The starting design is a 63-residue minibinder that lays two helices against a helical surface of its target, a helix-turn-helix transcriptional regulator. All structures and binding effects described here are predicted by computation, and none is measured in the laboratory.

Target sequence: MDAAVRAIALDRRRDILSLVATQELSAGAIAAHFDVTRPAISQHLSVLKDAGLVAERREGTRRLYSARPQGLAQLRAFLETFWDARLRRLQRAAEASERSTRHAIRRNRCRRPRDQDQRKT

Starting design: DNLFSKKFLRRLLRPEFRKFRRKARRILKRVRGRKSDKKIDALADAATEELLNDFYNEIVNYQ

The two are predicted to dock like this:
């Protein structure tokens, strides 16, 4: 979990992950896309691979990179732990809004003594 | 050009954002059930957008 998030804390690695999420590319093709050196891209790919976010596949004498489904599962798990705090906040806010509405309704009902007067007079 | 975007994240994690929306809608319906379905859906959409914003910001600002 933390390794995957750390790996994409850098802008370049996020963009590389986004690029290879939809296609399989060599380090050279990725470097050309970003107009940077191949060694610079290879270092980023090594970090992404070690974090489990990209897979390397050999095709003859070259290596192709793509996003790993299991690496994306780590990001999904992280998102899900983030949910509980959000859902608790949503529930508390909705409950507070309903308490204010119920209080206003109850106060208006208590401030209508005419119901008693109508019955006696 | 920034390839890593909220739109990309939403597409990548669409089942998870849809699951969150269902959970949010369920909470809102239970607590504020006198509101129309249209109003409940709008509140669930807003909550889902807030989650996406916070998740995106957590990633791009991670220390």
């Amino acid at each position: 979990m933390d390794a995957a998030v750390r790996a994409i804390a850098l802008d370049r690695r996020r963009d590389i992950l986004s690029l290879v999420a939809t296609q399989e590319l060599s380090a050279g093709a990725i470097a050309a896309h970003f107009d940077v050196t191949r060694p610079a891209i290879s270092q980023h790919l090594s970090v992404l691979k070690d974090a489990g976010l990209v897979a390397e596949r050999r095709e003859g004498t070259r290596r192709l990179y793509s996003a790993r489904p299991q690496g994306l599962a780590q990001l999904r798990a992280f998102l899900e732990t983030f949910w509980d705090a959000r859902l608790r906040r949503l529930q508390r806010a909705a409950e507070a809004s309903e308490r204010s509405t119920r209080h206003a309704i109850r106060r208006n009902r208590c401030r209508r003594p005419r119901d008693q007067d109508q019955r006696k007079t | 050009d920034n390839l890593f975007s909220k739109k990309f994240l939403r597409r990548l994690l669409r089942p998870e954002f849809r699951k969150f929306r269902r959970k949010a809608r369920r909470i809102l319906k239970r607590v504020r059930g006198r509101k129309s379905d249209k109003k409940i859906d709008a509140l669930a959409d807003a909550a889902t957008e807030e989650l996406l914003n916070d998740f995106y910001n957590e990633i791009v600002n991670y220390q």

The binder's first helix runs from target Arg14 and Ser18, past Leu79, Trp83 and Leu87, to Ala94. Its second returns along target Leu90, Arg86, Phe82 and Phe78, and its tail rests near the target's N-terminus. Below, changed residues are always the binder's and their contact partners the target's. The starting design is the first working design.

Trial 1 is Leu3Tyr/Phe4Val/Tyr62Asp. Leu3 touches target Leu19 and Phe34, Phe4 lies against Arg14, and Tyr62 covers Val5, Arg6 and Ala9 while hydrogen-bonding to Asp2. The predicted verdict is a loss, and the changes are dropped. Tyr3 and Val4 only graze Arg14, and Asp62 finds no stable partner, so both ends of the binder probably loosen.

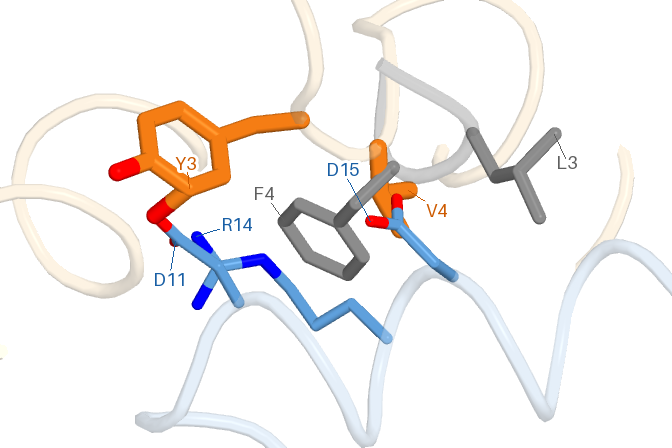
Leu3Tyr and Phe4Val near target Asp11, Arg14 and Asp15, with the old binder overlaid on the new pose (old side chains gray, new orange, target residues blue). The close-ups each come from a single predicted structure, whose polar contacts are dashed; only those that persist from model to model count as bonds in the text.

Trial 2 is Phe4Ile/Glu16Ala/Arg32Phe. Phe4 contacts target Arg14 and Asp15, Glu16 forms a salt bridge with Arg76, and Arg32 bonds to Ser97 and Glu98. The variant is predicted to bind about the same and is not kept. Ile4 disengages, Ala16 touches Arg76 and Trp83, and Phe32 lies on Ala94, Ser97 and Glu98. Both lost salt bridges seem dispensable, unless new contacts compensate.

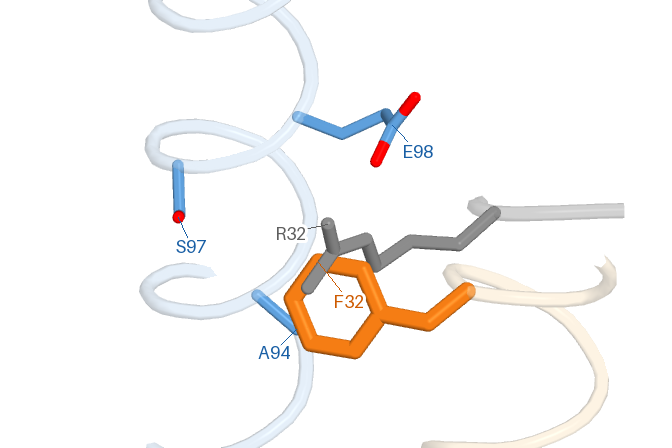
Arg32Phe beside target Ala94, Ser97 and Glu98.

Trial 3 is Asn2Glu/Glu16Asp/Arg32Leu. Asn2 brushes target Asp15, while Glu16 and Arg32 pair with Arg76 and Glu98. The modeled complex is essentially unaffected, and the working design stays. Glu2 is unengaged, Leu32 retains only Ala94, and Asp16 keeps its salt bridge but sits near the like-charged Glu80. These peripheral sites appear tolerant.

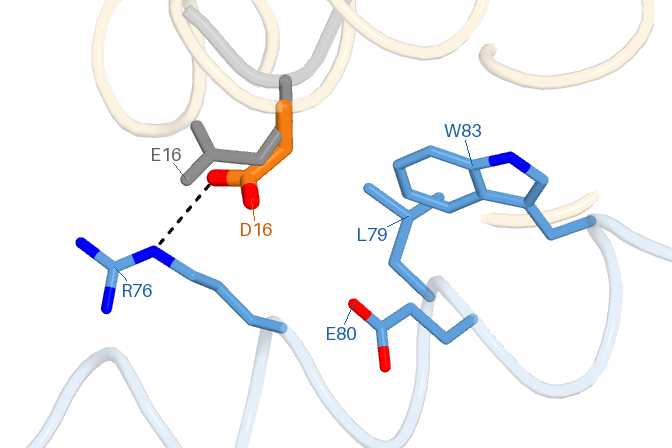
Glu16Asp with target Arg76, Leu79, Glu80 and Trp83.

Trial 4 is Ala24Leu/Val60Tyr/Tyr62Val. Ala24 lightly touches target Leu87 and Leu90, Val60 meets Arg14, and Tyr62 covers the N-terminal helix. These changes make for a much worse predicted binder and are discarded. The variant cannot be placed reliably, so crowding at 24 or 60 and loss of the ring at 62 are only possible explanations.

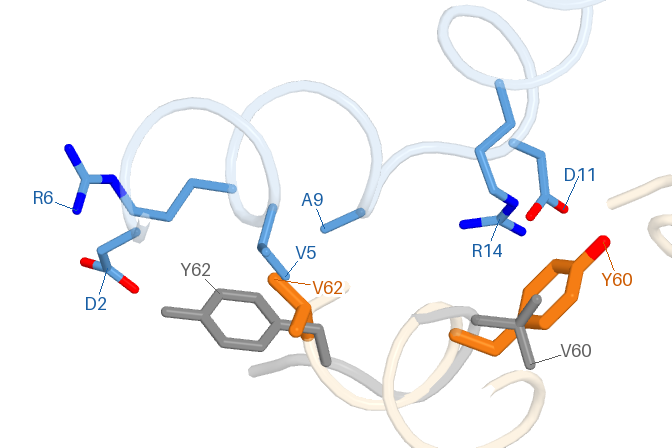
Tyr62Val and Val60Tyr, overlaid on the earlier pose, near target Asp2, Val5, Arg6 and Arg14.

Trial 5 is Glu16Asp/Val31Phe/Leu51Phe. Glu16 pairs with target Arg76, Val31 touches Ala94 and Glu95, and Leu51 sits among Leu79, Phe82, Trp83 and Arg86. Little effect on affinity is expected, and the set is not adopted. Asp16 holds Arg76, Phe31 adds Gln91 and Glu98, and Phe51 keeps all four partners. This central site apparently accepts a larger hydrophobic residue.

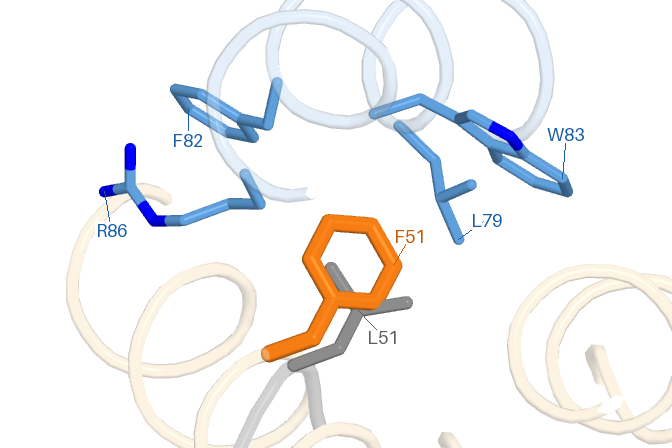
Leu51Phe among target Leu79, Phe82, Trp83 and Arg86.

Trial 6 is Leu3His/Leu28Ile/Glu58Met. Leu3 rests on target Leu19 and Phe34, Leu28 on Leu90, and Glu58 on Phe78 and Phe82. The computed result is a loss, so none is kept. Ile28 and Met58 preserve their partners, and Met58 adds Val5, but His3 only skims Asp15 and Ser18. Leaving the hydrophobic patch may contribute, as may Tyr62 losing its hydrogen bond to Asp2.

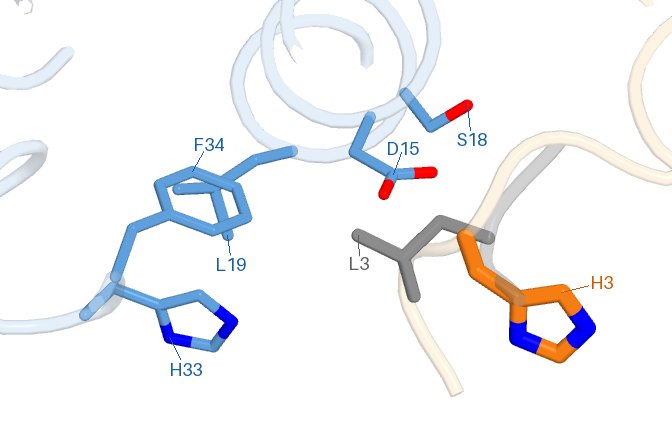
Leu3His near target Asp15, Ser18, Leu19 and Phe34.

Trial 7 is Leu28Phe/Arg34Gly/Leu51Gln. Leu28 touches target Leu90, Arg34 pairs with Glu98, and Leu51 fills the central hydrophobic site. The variant is predicted to bind far worse and is dropped. Phe28 shifts to Ala94, Gly34 loses the salt bridge, and Gln51 hydrogen-bonds to Arg86 but leaves Leu79 and Phe82. Since phenylalanine is tolerated at 51, polarity there is a plausible culprit.

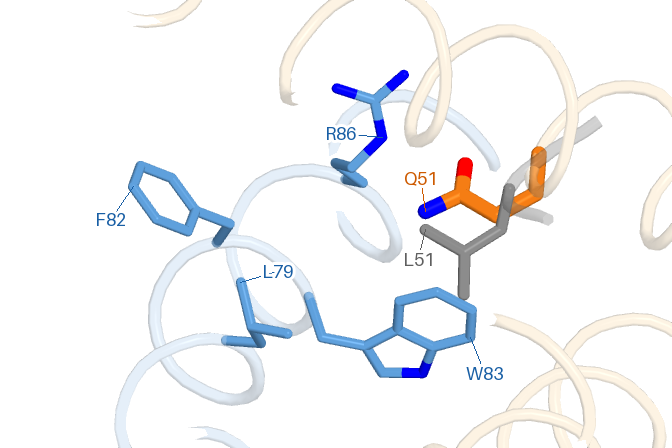
Leu51Gln with target Leu79, Phe82, Trp83 and Arg86.

Trial 8 is Leu13Arg/Arg34Gln/Phe55Leu. Leu13 lies against target Arg76 and Leu79, Arg34 pairs with Glu98, and Phe55 contacts Phe78 and Leu79. The modeled complex is strongly destabilized, and the working design stands. No dependable pose emerges. Arginine at 13 could be repelled by Arg76, and leucine at 55 may underfill the core.

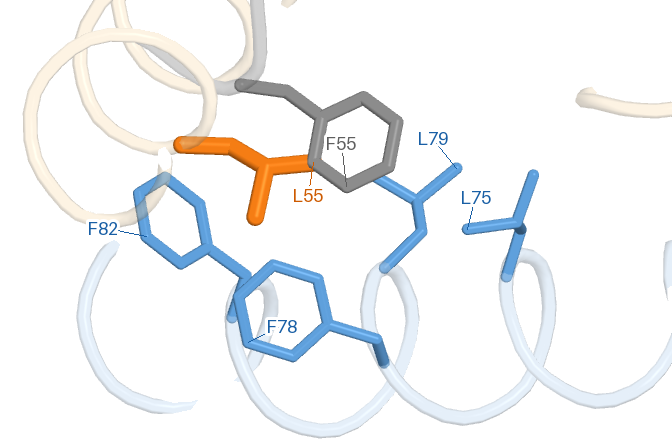
Phe55Leu, overlaid on the earlier pose, with target Leu75, Phe78, Leu79 and Phe82.

Trial 9 is Phe4Tyr/Glu58Trp/Val60Tyr. Phe4 and Val60 both touch target Arg14, and Glu58 lies on Phe78 and Phe82. The combination makes for a worse predicted binder and is set aside. Trp58 adds Val5, but Tyr4 only grazes Asp11 and Asp15, and Tyr60 has no lasting contact. As with methionine, extra hydrophobic contact at 58 does not rescue the set.

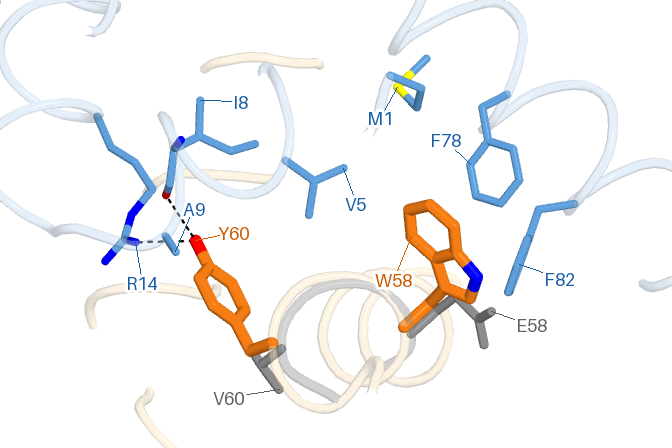
Glu58Trp and Val60Tyr near target Val5, Arg14, Phe78 and Phe82, with the old binder overlaid on the new pose.

Trial 10 is Phe4Lys/Glu16Asp/Tyr62Phe. Phe4 lies on target Arg14 with a backbone hydrogen bond to Asp15, Glu16 pairs with Arg76, and Tyr62 hydrogen-bonds to Asp2. An affinity gain is predicted, and this becomes the working design. Lys4 forms a salt bridge with Asp15, Asp16 keeps Arg76, and Phe62 rests on Asp2, Val5 and Arg6. Glu16Asp has appeared in two neutral sets, so the new charge pair or the less polar ring is the likelier source.

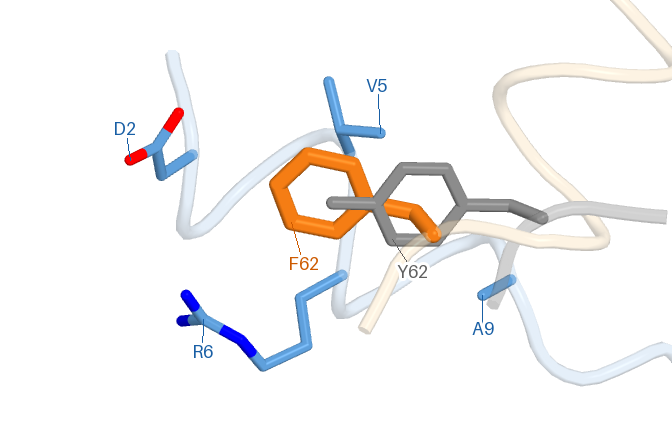
Tyr62Phe with target Asp2, Val5, Arg6 and Ala9.

Trial 11 is Ala24Leu/Val31Leu/Arg32Ile. Ala24 sits just off target Leu87 and Leu90, Val31 touches Ala94 and Glu95, and Arg32 contacts Ala94 and Ser97. The predicted verdict is a large loss, and the changes are dropped. Leu24 now presses on both leucines, but binder Leu28 loses Leu90, and neither Leu31 nor Ile32 reaches Ala94. Bulk at 24 may wedge the helices apart, which would also fit trial 4.

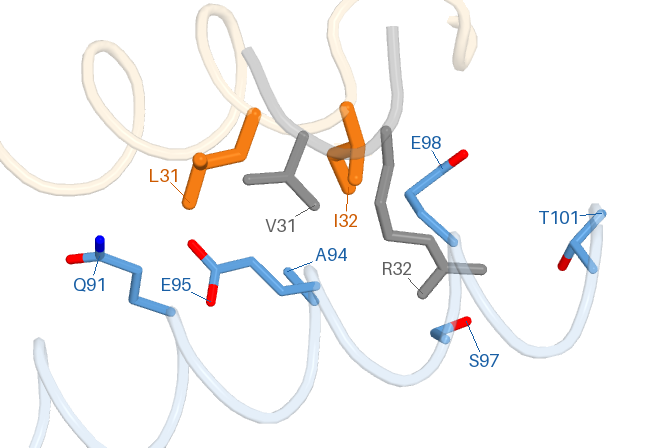
Val31Leu and Arg32Ile near target Gln91, Ala94, Glu95 and Glu98.

Trial 12 is Ile27Tyr/Phe55Val/Phe62Thr. Ile27 touches target Leu87 and Gln91, Phe55 contacts Phe78 and Leu79, and Phe62 covers Asp2, Val5 and Arg6. The variant is expected to bind much worse and is not kept. Its placement is uncertain, but removing two aromatic rings probably strips substantial buried surface.

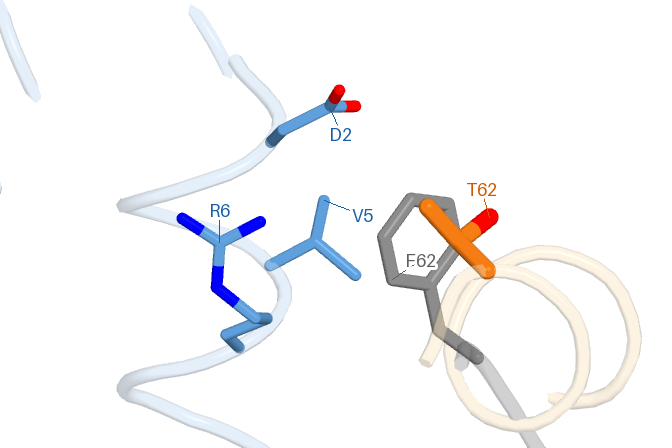
Phe62Thr beside target Asp2, Val5 and Arg6.

Trial 13 is Lys4Leu/Arg32Leu/Phe62Tyr. Lys4 pairs with target Asp15, Arg32 hydrogen-bonds to Ser97, and Phe62 lies on the N-terminal helix. The modeled complex is destabilized, so the working design remains. Leu4 disengages, Leu32 keeps only Ala94, and Tyr62 regains the hydrogen bond to Asp2. Arg32Leu was part of a neutral set, which points to the lost salt bridge or the restored hydroxyl.

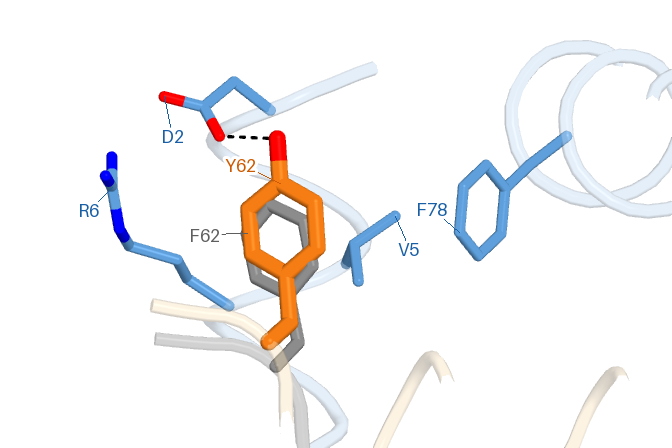
Phe62Tyr with target Asp2, Val5, Arg6 and Phe78.

Trial 14 is Phe8Ile/Leu13Asp/Arg34Gly. Phe8 touches target Leu17 and Ser18, Leu13 sits among Leu72, Leu75 and Leu79, and Arg34 pairs with Glu98. These changes make for a far worse predicted binder and are discarded. No trustworthy pose is found. Both charges have now fared badly at 13, suggesting a cost for burying charge among leucines, although both sets also remove Arg34.

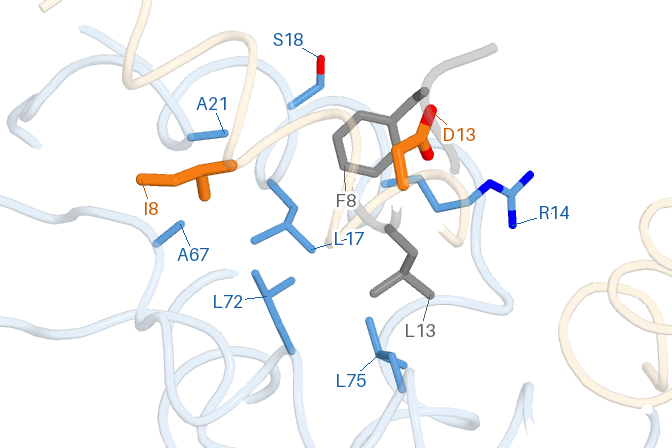
Leu13Asp and Phe8Ile, overlaid on the earlier pose, near target Leu17, Ser18, Leu72 and Leu75.

Trial 15 is Phe20His/Leu28Gly/Tyr56His. Phe20 lies against target Trp83, Arg86 and Leu87, Leu28 touches Leu90, and Tyr56 skims Arg14. A large affinity loss is predicted, and the set is dropped. The binding mode is unresolved, but histidine is more polar than phenylalanine, and glycine would remove packing and could weaken the helix.

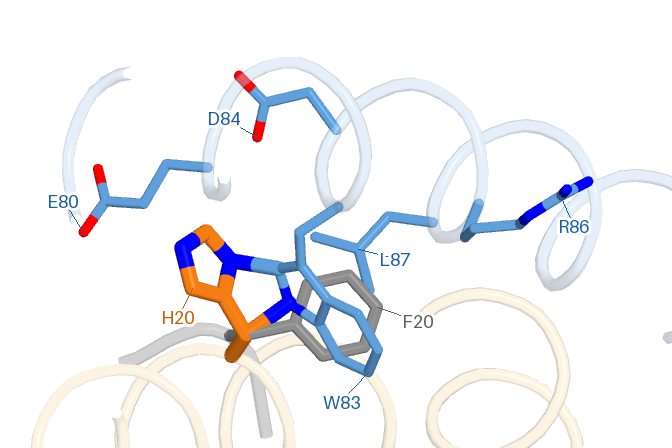
Phe20His near target Trp83, Arg86 and Leu87.

Trial 16 is Lys19Ser/Arg34Lys/Glu50Lys. Lys19 rests on target Trp83, while Arg34 and Glu50 form salt bridges with Glu98 and Arg86. The computed result is a loss, and the working design stays. Ser19 still touches Trp83, but neither new lysine holds a partner. Losing both charge pairs probably matters, and Lys50 may also be repelled by Arg86.

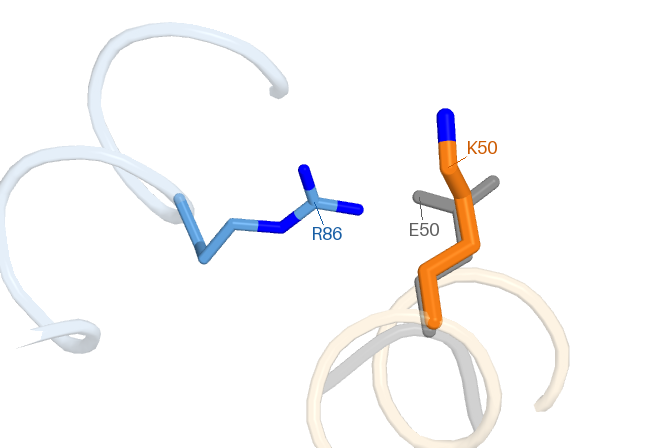
Glu50Lys beside target Arg86.

Trial 17 is Ser5Gly/Lys23Glu/Ile59Val. Ser5 hydrogen-bonds to target Arg14, Lys23 touches Trp83 and Leu87, and Ile59 contacts Ile8 and Phe78. The variant is predicted to bind better and becomes the working design. Gly5 largely releases Arg14, Val59 keeps both partners, and Glu23 adds a hydrogen bond to Trp83. That bond may explain the gain, though no variant isolates it.

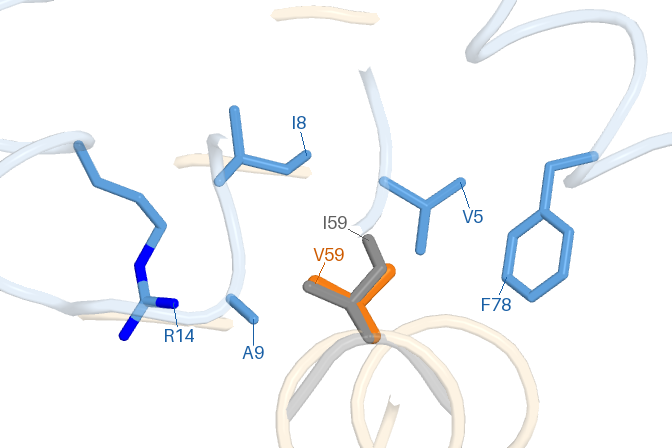
Ile59Val with target Val5, Ile8, Ala9 and Phe78.

The best design overall combines trials 10 and 17, Phe4Lys/Ser5Gly/Glu16Asp/Lys23Glu/Ile59Val/Tyr62Phe. It is predicted to bind far better than the start, with a confidently modeled interface.

Final design: DNLKGKKFLRRLLRPDFRKFRREARRILKRVRGRKSDKKIDALADAATEELLNDFYNEVVNFQ

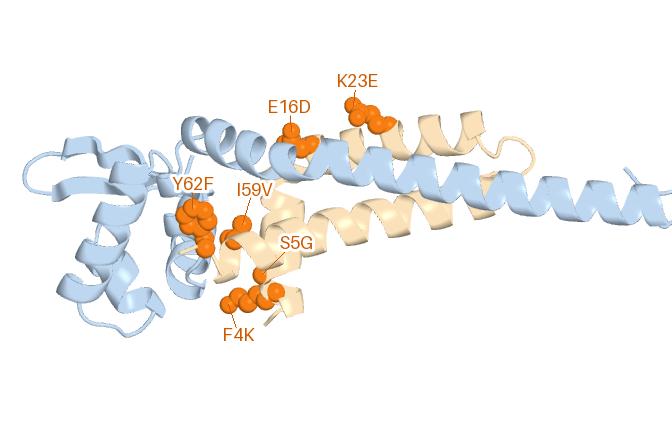
The final complex, with the target pale blue, the binder pale orange and the side chains that differ from the start as orange spheres.

Because every trial combines changes, preferences at single positions are inferences. The predictions favor a hydrophobic core of binder Leu13, Phe20, Leu28, Phe55 and leucine or phenylalanine at 51, covering the target's helical face from Leu75 to Leu90. Position 24 is best left small, and an aromatic ring at 62, preferably phenylalanine, suits target Val5 and Arg6.

Around this core, the predictions favor complementary polar groups: binder Lys4 toward target Asp11 and Asp15, Glu23 toward Trp83, and acids at 50 and 54 toward Arg86. Positions 16 and 32 tolerate some variation, whereas every set replacing Arg34 fares worse. The models argue against charge at 13, polar residues at 20 or 51, smaller side chains at 55 or 62, bulk at 24 or 60, and positive charge facing target Arg86.